Editing a nanobody against a YbaK-domain protein

The target is a YbaK/aminoacyl-tRNA synthetase-associated domain-containing protein from Hyphomicrobiales: MPKTEADLMAFLAELGIAVSTIRHPPLYTVADSQALRGEIAGGHTKNLFLKDKKDNFFLVTVGEDAVVDLKQIHQLIGAASRVSFGKPEMLMELLGVTPGAVTVFGIVNDRENRVKLVLDKDLMDHSVINAHPLTNEATTSIAAADLIRFVEATGHDAAILKVSA

The starting binder is a nanobody: EVQLVESGGGLVQPGGSLRLSCAASGSTSNIYYQAWYRQAPGKGRELVAGIDMEGDTDYADSVKGRFTISRDNAKNTLYLQMNSLRPEDTAVYYCAFYKYSPYPKGYFEYWGQGTLVTVSS

The target's site includes strand residues Lys46 to Phe49 and Lys51, loop residues such as Lys53, Leu70, Ser84, Phe85, Pro99 and Val102, and helix residues Val30, Pro88 and Glu89. The nanobody meets it with its three CDR loops and part of its framework. Numbering runs sequentially along each chain rather than by an antibody scheme.

Every structure and outcome here is a model's prediction, not a laboratory finding. Each design edits the best nanobody so far, the incumbent, and is compared with it.

1. Pro102 in the nanobody's CDR3 only grazes target Lys46. Would Pro102 to Phe be a step backward? No, it is a predicted step forward, and becomes the incumbent. The ring lies against target Lys46, Leu48 and Leu70, although binder Asp58 loses some contact with target Lys87. Covering the greasy leucines plausibly helps in this setting.

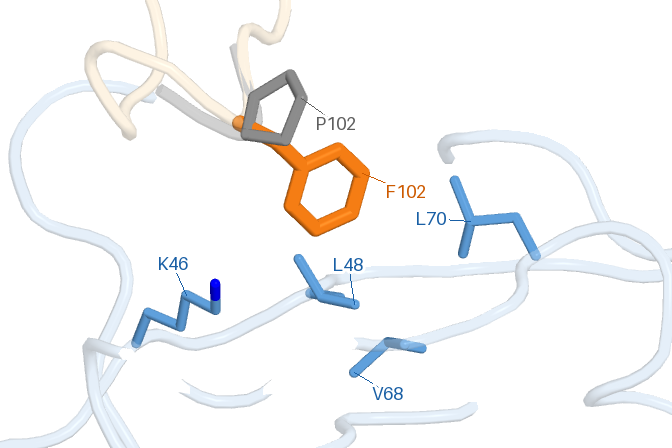
Pro102 to Phe beside target Lys46, Leu48, Val68 and Leu70, with the old side chain gray, the new one orange and target residues blue. In every panel, a dashed line is a polar contact in that particular model; a bond that most other predictions lack is treated as absent in the text.

2. In CDR2, Met53 rests against target Ser84, and Glu54 forms a salt bridge with target Lys53. What is the binding consequence of Met53 to Glu with Glu54 to Asp? Predicted binding is enhanced, and both edits carry forward. Binder Glu53 stays against Ser84 and adds a hydrogen bond to the target's Phe85 backbone. Asp54 pairs with target Lys51 and Lys53 and hydrogen-bonds to Ser84. Acids seem to suit this lysine-bearing patch, though neither edit can be credited alone.

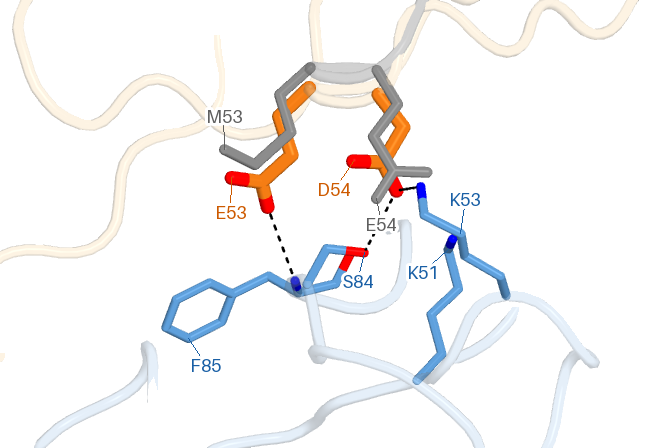
Met53 to Glu and Glu54 to Asp, with target Lys51, Lys53, Ser84 and Phe85.

3. Binder Phe102 contacts target Lys46, Leu48, Val68 and Leu70. Binder Tyr107, also in CDR3, hydrogen-bonds to the target backbone at Asn47 and Phe49 and sits against Phe85, Pro99 and Val102. What does Phe102 to Tyr with Tyr107 to Trp do to binding? It sharply impairs predicted binding, so the incumbent stays. Tyr102 only brushes the target. Trp107 keeps the hydrophobic neighbours and the Asn47 bond but loses the Phe49 bond, and binder Asp54 lets go of target Lys51 and Ser84. Either enlarged ring may fit poorly.

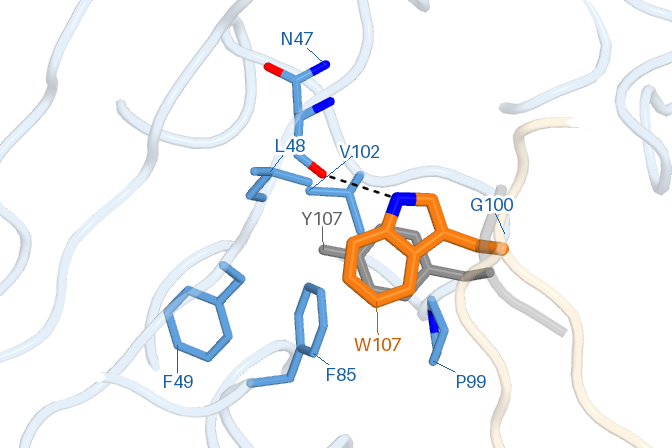
Tyr107 to Trp among target Asn47, Leu48, Phe49, Phe85, Pro99 and Val102.

4. In CDR3, Tyr98 lies against target Pro88 and Pro99, while Tyr107 holds the target's Asn47 and Phe49 backbone. Does Tyr98 to Phe with Tyr107 to Met improve or worsen binding? It greatly worsens it in the prediction, and both edits are dropped. Phe98 keeps the prolines. Met107 finds hydrophobic partners but makes no backbone hydrogen bonds, and binder Asp52 and Asp54 lose target Lys51. The missing hydroxyl at 107 is the likelier cause, suggesting that greasy bulk is not enough there.

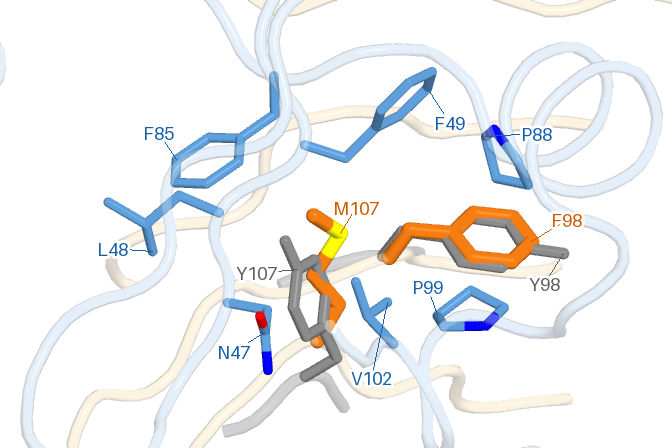
Tyr98 to Phe and Tyr107 to Met, with target Asn47, Phe49, Phe85, Pro88 and Pro99.

5. Tyr32 in CDR1 leans on target Phe85, and Lys105 in CDR3 forms a salt bridge with target Glu64. Would Tyr32 to Arg with Lys105 to Arg be a setback? Yes, predicted binding worsens, and the incumbent holds. Arg32 still meets Phe85. Arg105 keeps the salt bridge, reaches target Leu27 through Val30 and hydrogen-bonds to His132. However, the nanobody shifts, parting its framework Tyr37 and Leu47 from target Glu89 and its Tyr33 from target Pro88. The new contacts apparently do not repay those losses.

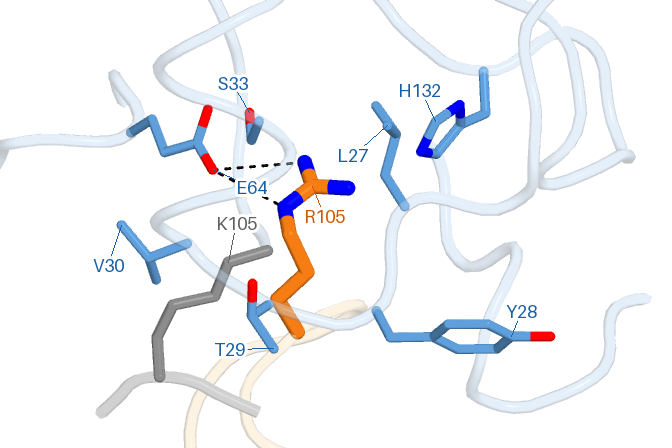
Lys105 to Arg near target Tyr28, Val30, Glu64 and His132, with the old binder laid onto the new pose.

6. Asn30 in CDR1 has no lasting target contact, and binder Lys105 still pairs with target Glu64. What follows for binding from Asn30 to Gly with Lys105 to Pro? Binding is predicted to strengthen, giving a new incumbent. Gly30 also makes no steady contact, Pro105 settles against target Lys46, and binder Phe102 leaves target Val68. The Glu64 salt bridge is evidently dispensable. The contacts do not explain the gain, though either edit could favor a useful loop shape.

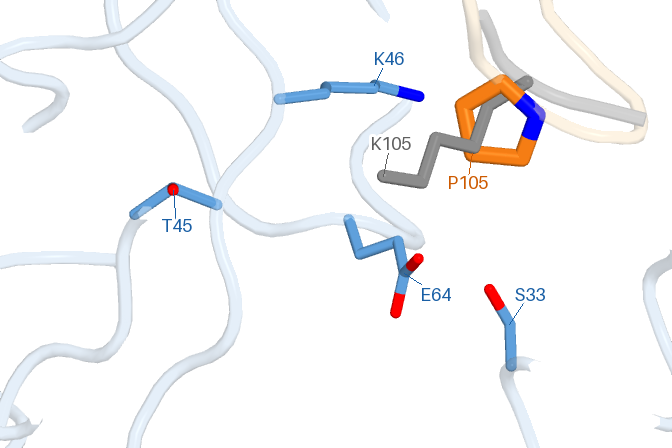
Lys105 to Pro, with target Ser33, Thr45, Lys46 and Glu64.

7. Binder Asp52 and Asp54 both form salt bridges with target Lys51, and Asp54 also hydrogen-bonds to target Ser84. How does Asp52 to Asn with Asp54 to Thr affect binding? It impairs modelled binding, and neither edit is kept. Both neutral residues merely skim the target, with the salt bridges and hydrogen bond gone. Polarity alone probably cannot replace negative charge opposite Lys51.

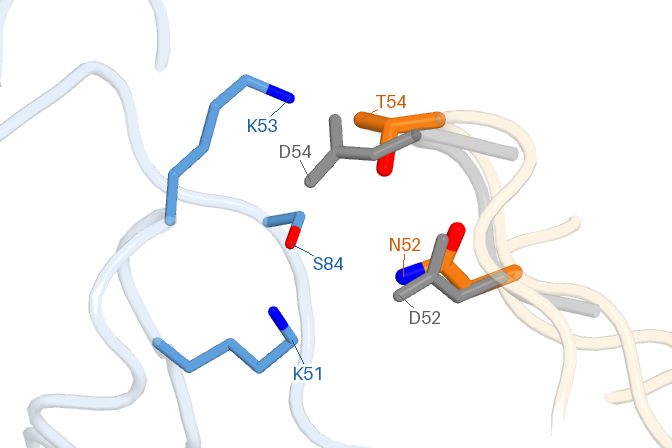
Asp52 to Asn and Asp54 to Thr, with target Lys51, Lys53 and Ser84.

8. In CDR3, Tyr100 contacts target Leu48 and Phe85, and Pro105 contacts target Lys46. Does Tyr100 to Phe with Pro105 to Ser help or hurt binding? Neither; the prediction looks neutral, and the incumbent remains. Phe100 keeps the same partners, Ser105 makes only glancing contact, and binder Phe102 regains target Val68. Unless the effects cancel, neither the hydroxyl at 100 nor the proline at 105 is essential.

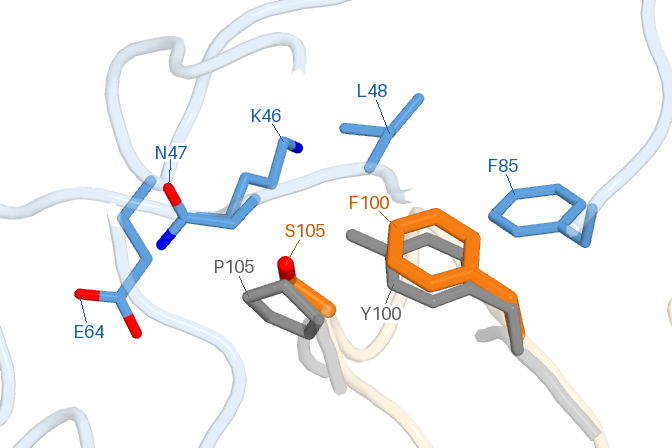
Tyr100 to Phe and Pro105 to Ser, with target Lys46, Leu48, Glu64 and Phe85.

9. Binder Tyr100 remains against target Leu48 and Phe85, and Pro105 against target Lys46. Would Tyr100 to Arg with Pro105 to Met be a step backward? Yes, predicted binding falls steeply, and the pair is discarded. Met105 keeps Lys46. Arg100 leaves Leu48 and hydrogen-bonds to the target's Asn47 backbone, while binder Tyr107 loses its backbone bonds and its contact with Phe85. Arginine may be competing with Tyr107 for the strand, though the two edits are not tested separately.

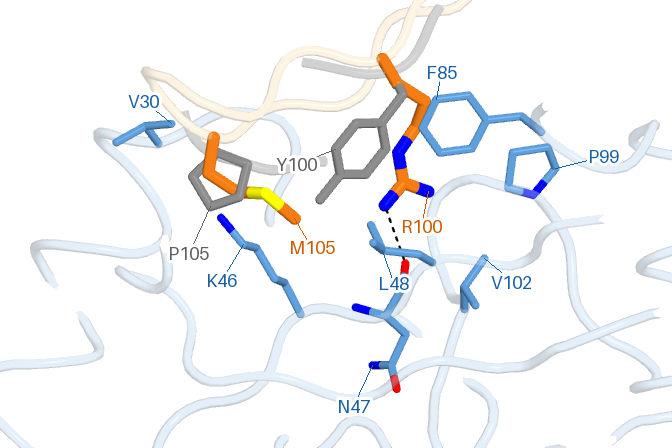
Tyr100 to Arg and Pro105 to Met, with target Lys46, Asn47, Leu48 and Phe85.

10. Binder Tyr32 rests against target Phe85. What is the binding consequence of Tyr32 to Arg alone? Predicted binding is greatly reduced, and the incumbent stands. The model cannot place the nanobody with confidence, so no new contacts can be trusted. A flexible, charged chain is probably a poor substitute for a ring beside Phe85, and may also have contributed to the decline in design 5.

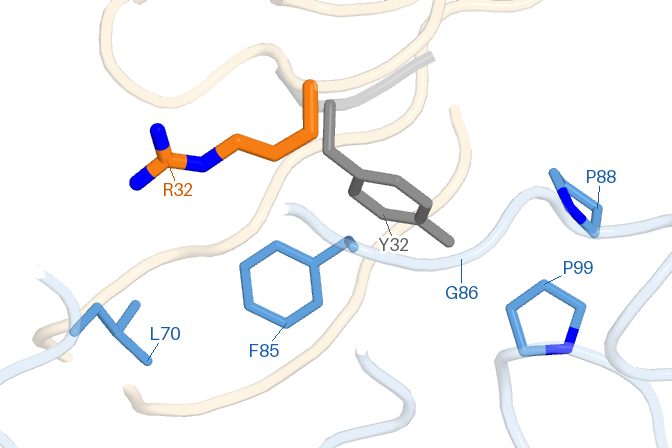
Tyr32 to Arg, with target Phe85, Gly86, Pro88 and Pro99.

11. Binder Phe102 covers target Leu48 and Leu70, while Tyr103 just brushes target Ala66 and Val67. What does Phe102 to Pro with Tyr103 to Phe do to binding? It leaves predicted binding about unchanged, so the incumbent stays. Pro102 gives up the leucines but makes a backbone hydrogen bond to target Lys46, and Phe103 settles against target Asp65 and Val67. These gains may offset the lost ring, so the benefit of Phe102 in design 1 seems to depend on its surroundings.

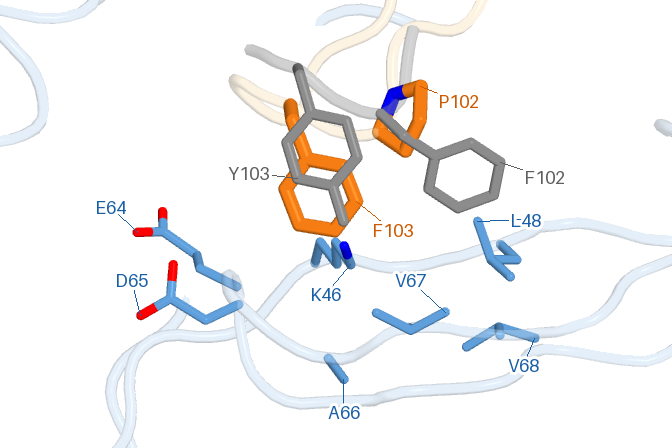
Phe102 to Pro and Tyr103 to Phe, with target Lys46, Leu48, Asp65 and Val67.

12. Binder Asp52 pairs with target Lys51, and Tyr100 touches target Leu48 and Phe85. Does Asp52 to Asn with Tyr100 to Met improve or worsen binding? It worsens computed binding, and the edits are set aside. Met100 keeps both partners, but Asn52 only grazes Lys51, and binder Asp54 loses its salt bridge to that lysine too. The echo of design 7 points toward the lost charge, although removing the ring at 100 may also cost something.

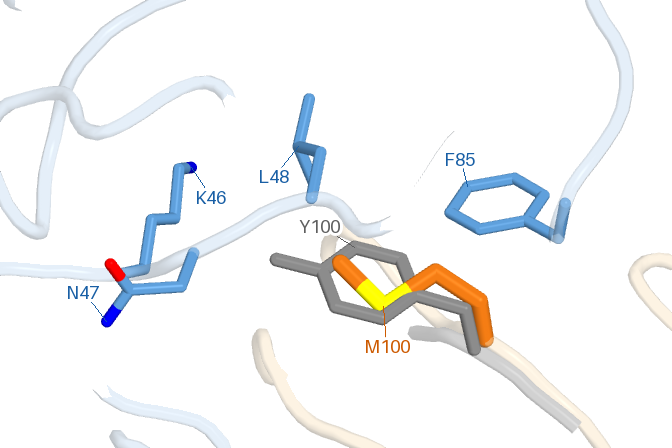
Tyr100 to Met, with target Lys46, Asn47, Leu48 and Phe85.

13. Binder Tyr98 spans target Pro88 and Pro99. Would Tyr98 to His set the binder back? Yes, predicted binding weakens, and tyrosine stays. His98 keeps Pro88 but loses Pro99. Aromatic faces pair well with proline rings, and the smaller, more polar histidine seems unable to cover both.

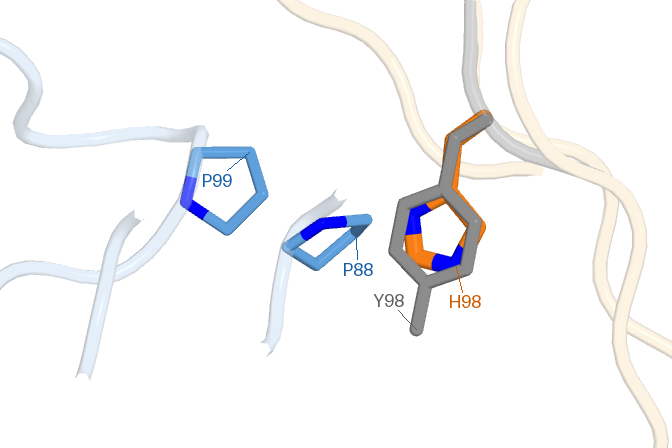
Tyr98 to His beside target Pro88 and Pro99.

14. The incumbent still sets Tyr32 against target Phe85. What follows for binding from Tyr32 to Ala? Predicted binding is much reduced, and the edit is rejected. No reliable arrangement of the complex emerges. Since alanine brings no charge, the trouble with arginine probably goes beyond its charge: the tyrosine itself seems needed, whether to meet Phe85 or to shape CDR1.

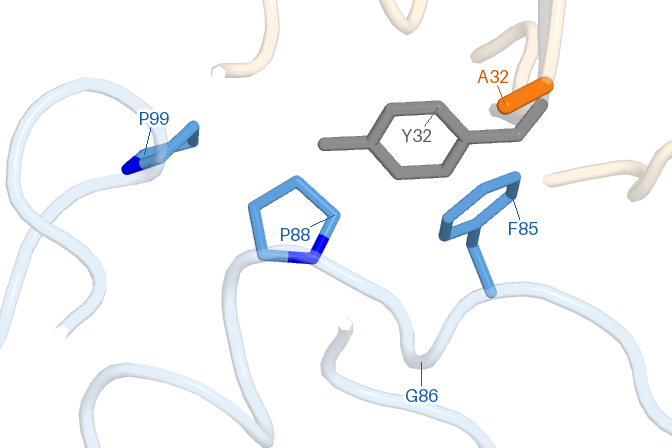
Tyr32 to Ala, with target Phe85, Gly86, Pro88 and Pro99.

15. Tyr33 in CDR1 lies against target Lys87 and Pro88, and binder Tyr103 lightly touches target Ala66 and Val67. How does Tyr33 to Trp with Tyr103 to Gln affect binding? It enhances predicted binding, and both edits are kept. Trp33 has the same partners, while Gln103 makes no lasting contact. The broader ring may cover the lysine's carbon chain and the proline better, but the contacts do not show which edit matters.

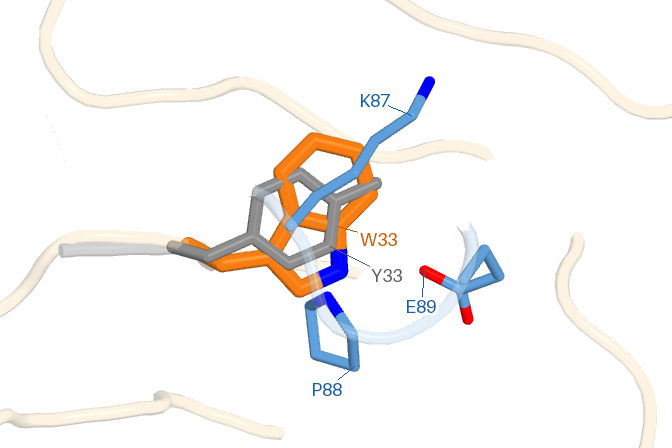
Tyr33 to Trp, with target Lys87, Pro88 and Glu89.

Design 15 is the best overall, with a confidently modelled interface and far better predicted binding than the start. It carries Asn30 to Gly, Tyr33 to Trp, Met53 to Glu, Glu54 to Asp, Pro102 to Phe, Tyr103 to Gln and Lys105 to Pro.

Its sequence is: EVQLVESGGGLVQPGGSLRLSCAASGSTSGIYWQAWYRQAPGKGRELVAGIDEDGDTDYADSVKGRFTISRDNAKNTLYLQMNSLRPEDTAVYYCAFYKYSFQPPGYFEYWGQGTLVTVSS

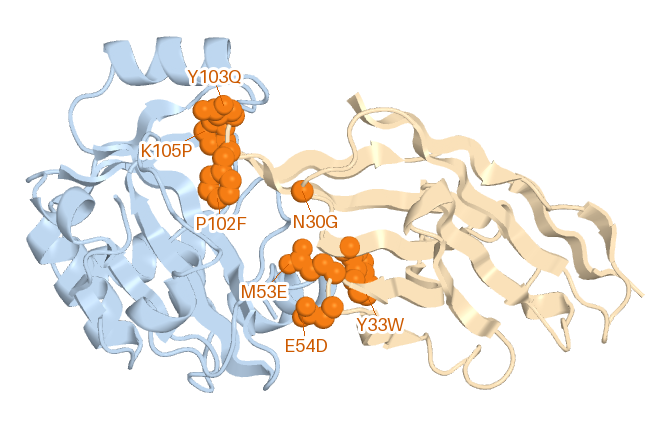
The final complex, with the target pale blue, the binder pale orange and side chains that differ from the start as orange spheres.

Against this target, the predictions favor aromatic side chains around Phe85 and the nearby leucines and prolines. In the binder, that means Tyr32 against Phe85, Tyr98 across Pro88 and Pro99, and Tyr or Phe at 100 against Leu48 and Phe85. Tyr107 combines hydrophobic contact with hydrogen bonds to the target's Asn47 and Phe49 backbone. Trp33 and Phe102 extend the coverage, though the evidence for each is less firm.

The predictions also favor acids at binder positions 52 to 54, facing target Lys51, Lys53 and Ser84. Binder Asp58 with target Lys87, and framework Tyr37 and Leu47 with target Glu89, persist in the final design but are never edited. Binder positions 103 and 105 appear more tolerant.

They disfavor replacing Tyr32, shrinking the ring at 98, and combinations that neutralize Asp52, put arginine at 100, displace Tyr107 or pull the framework away from target Glu89.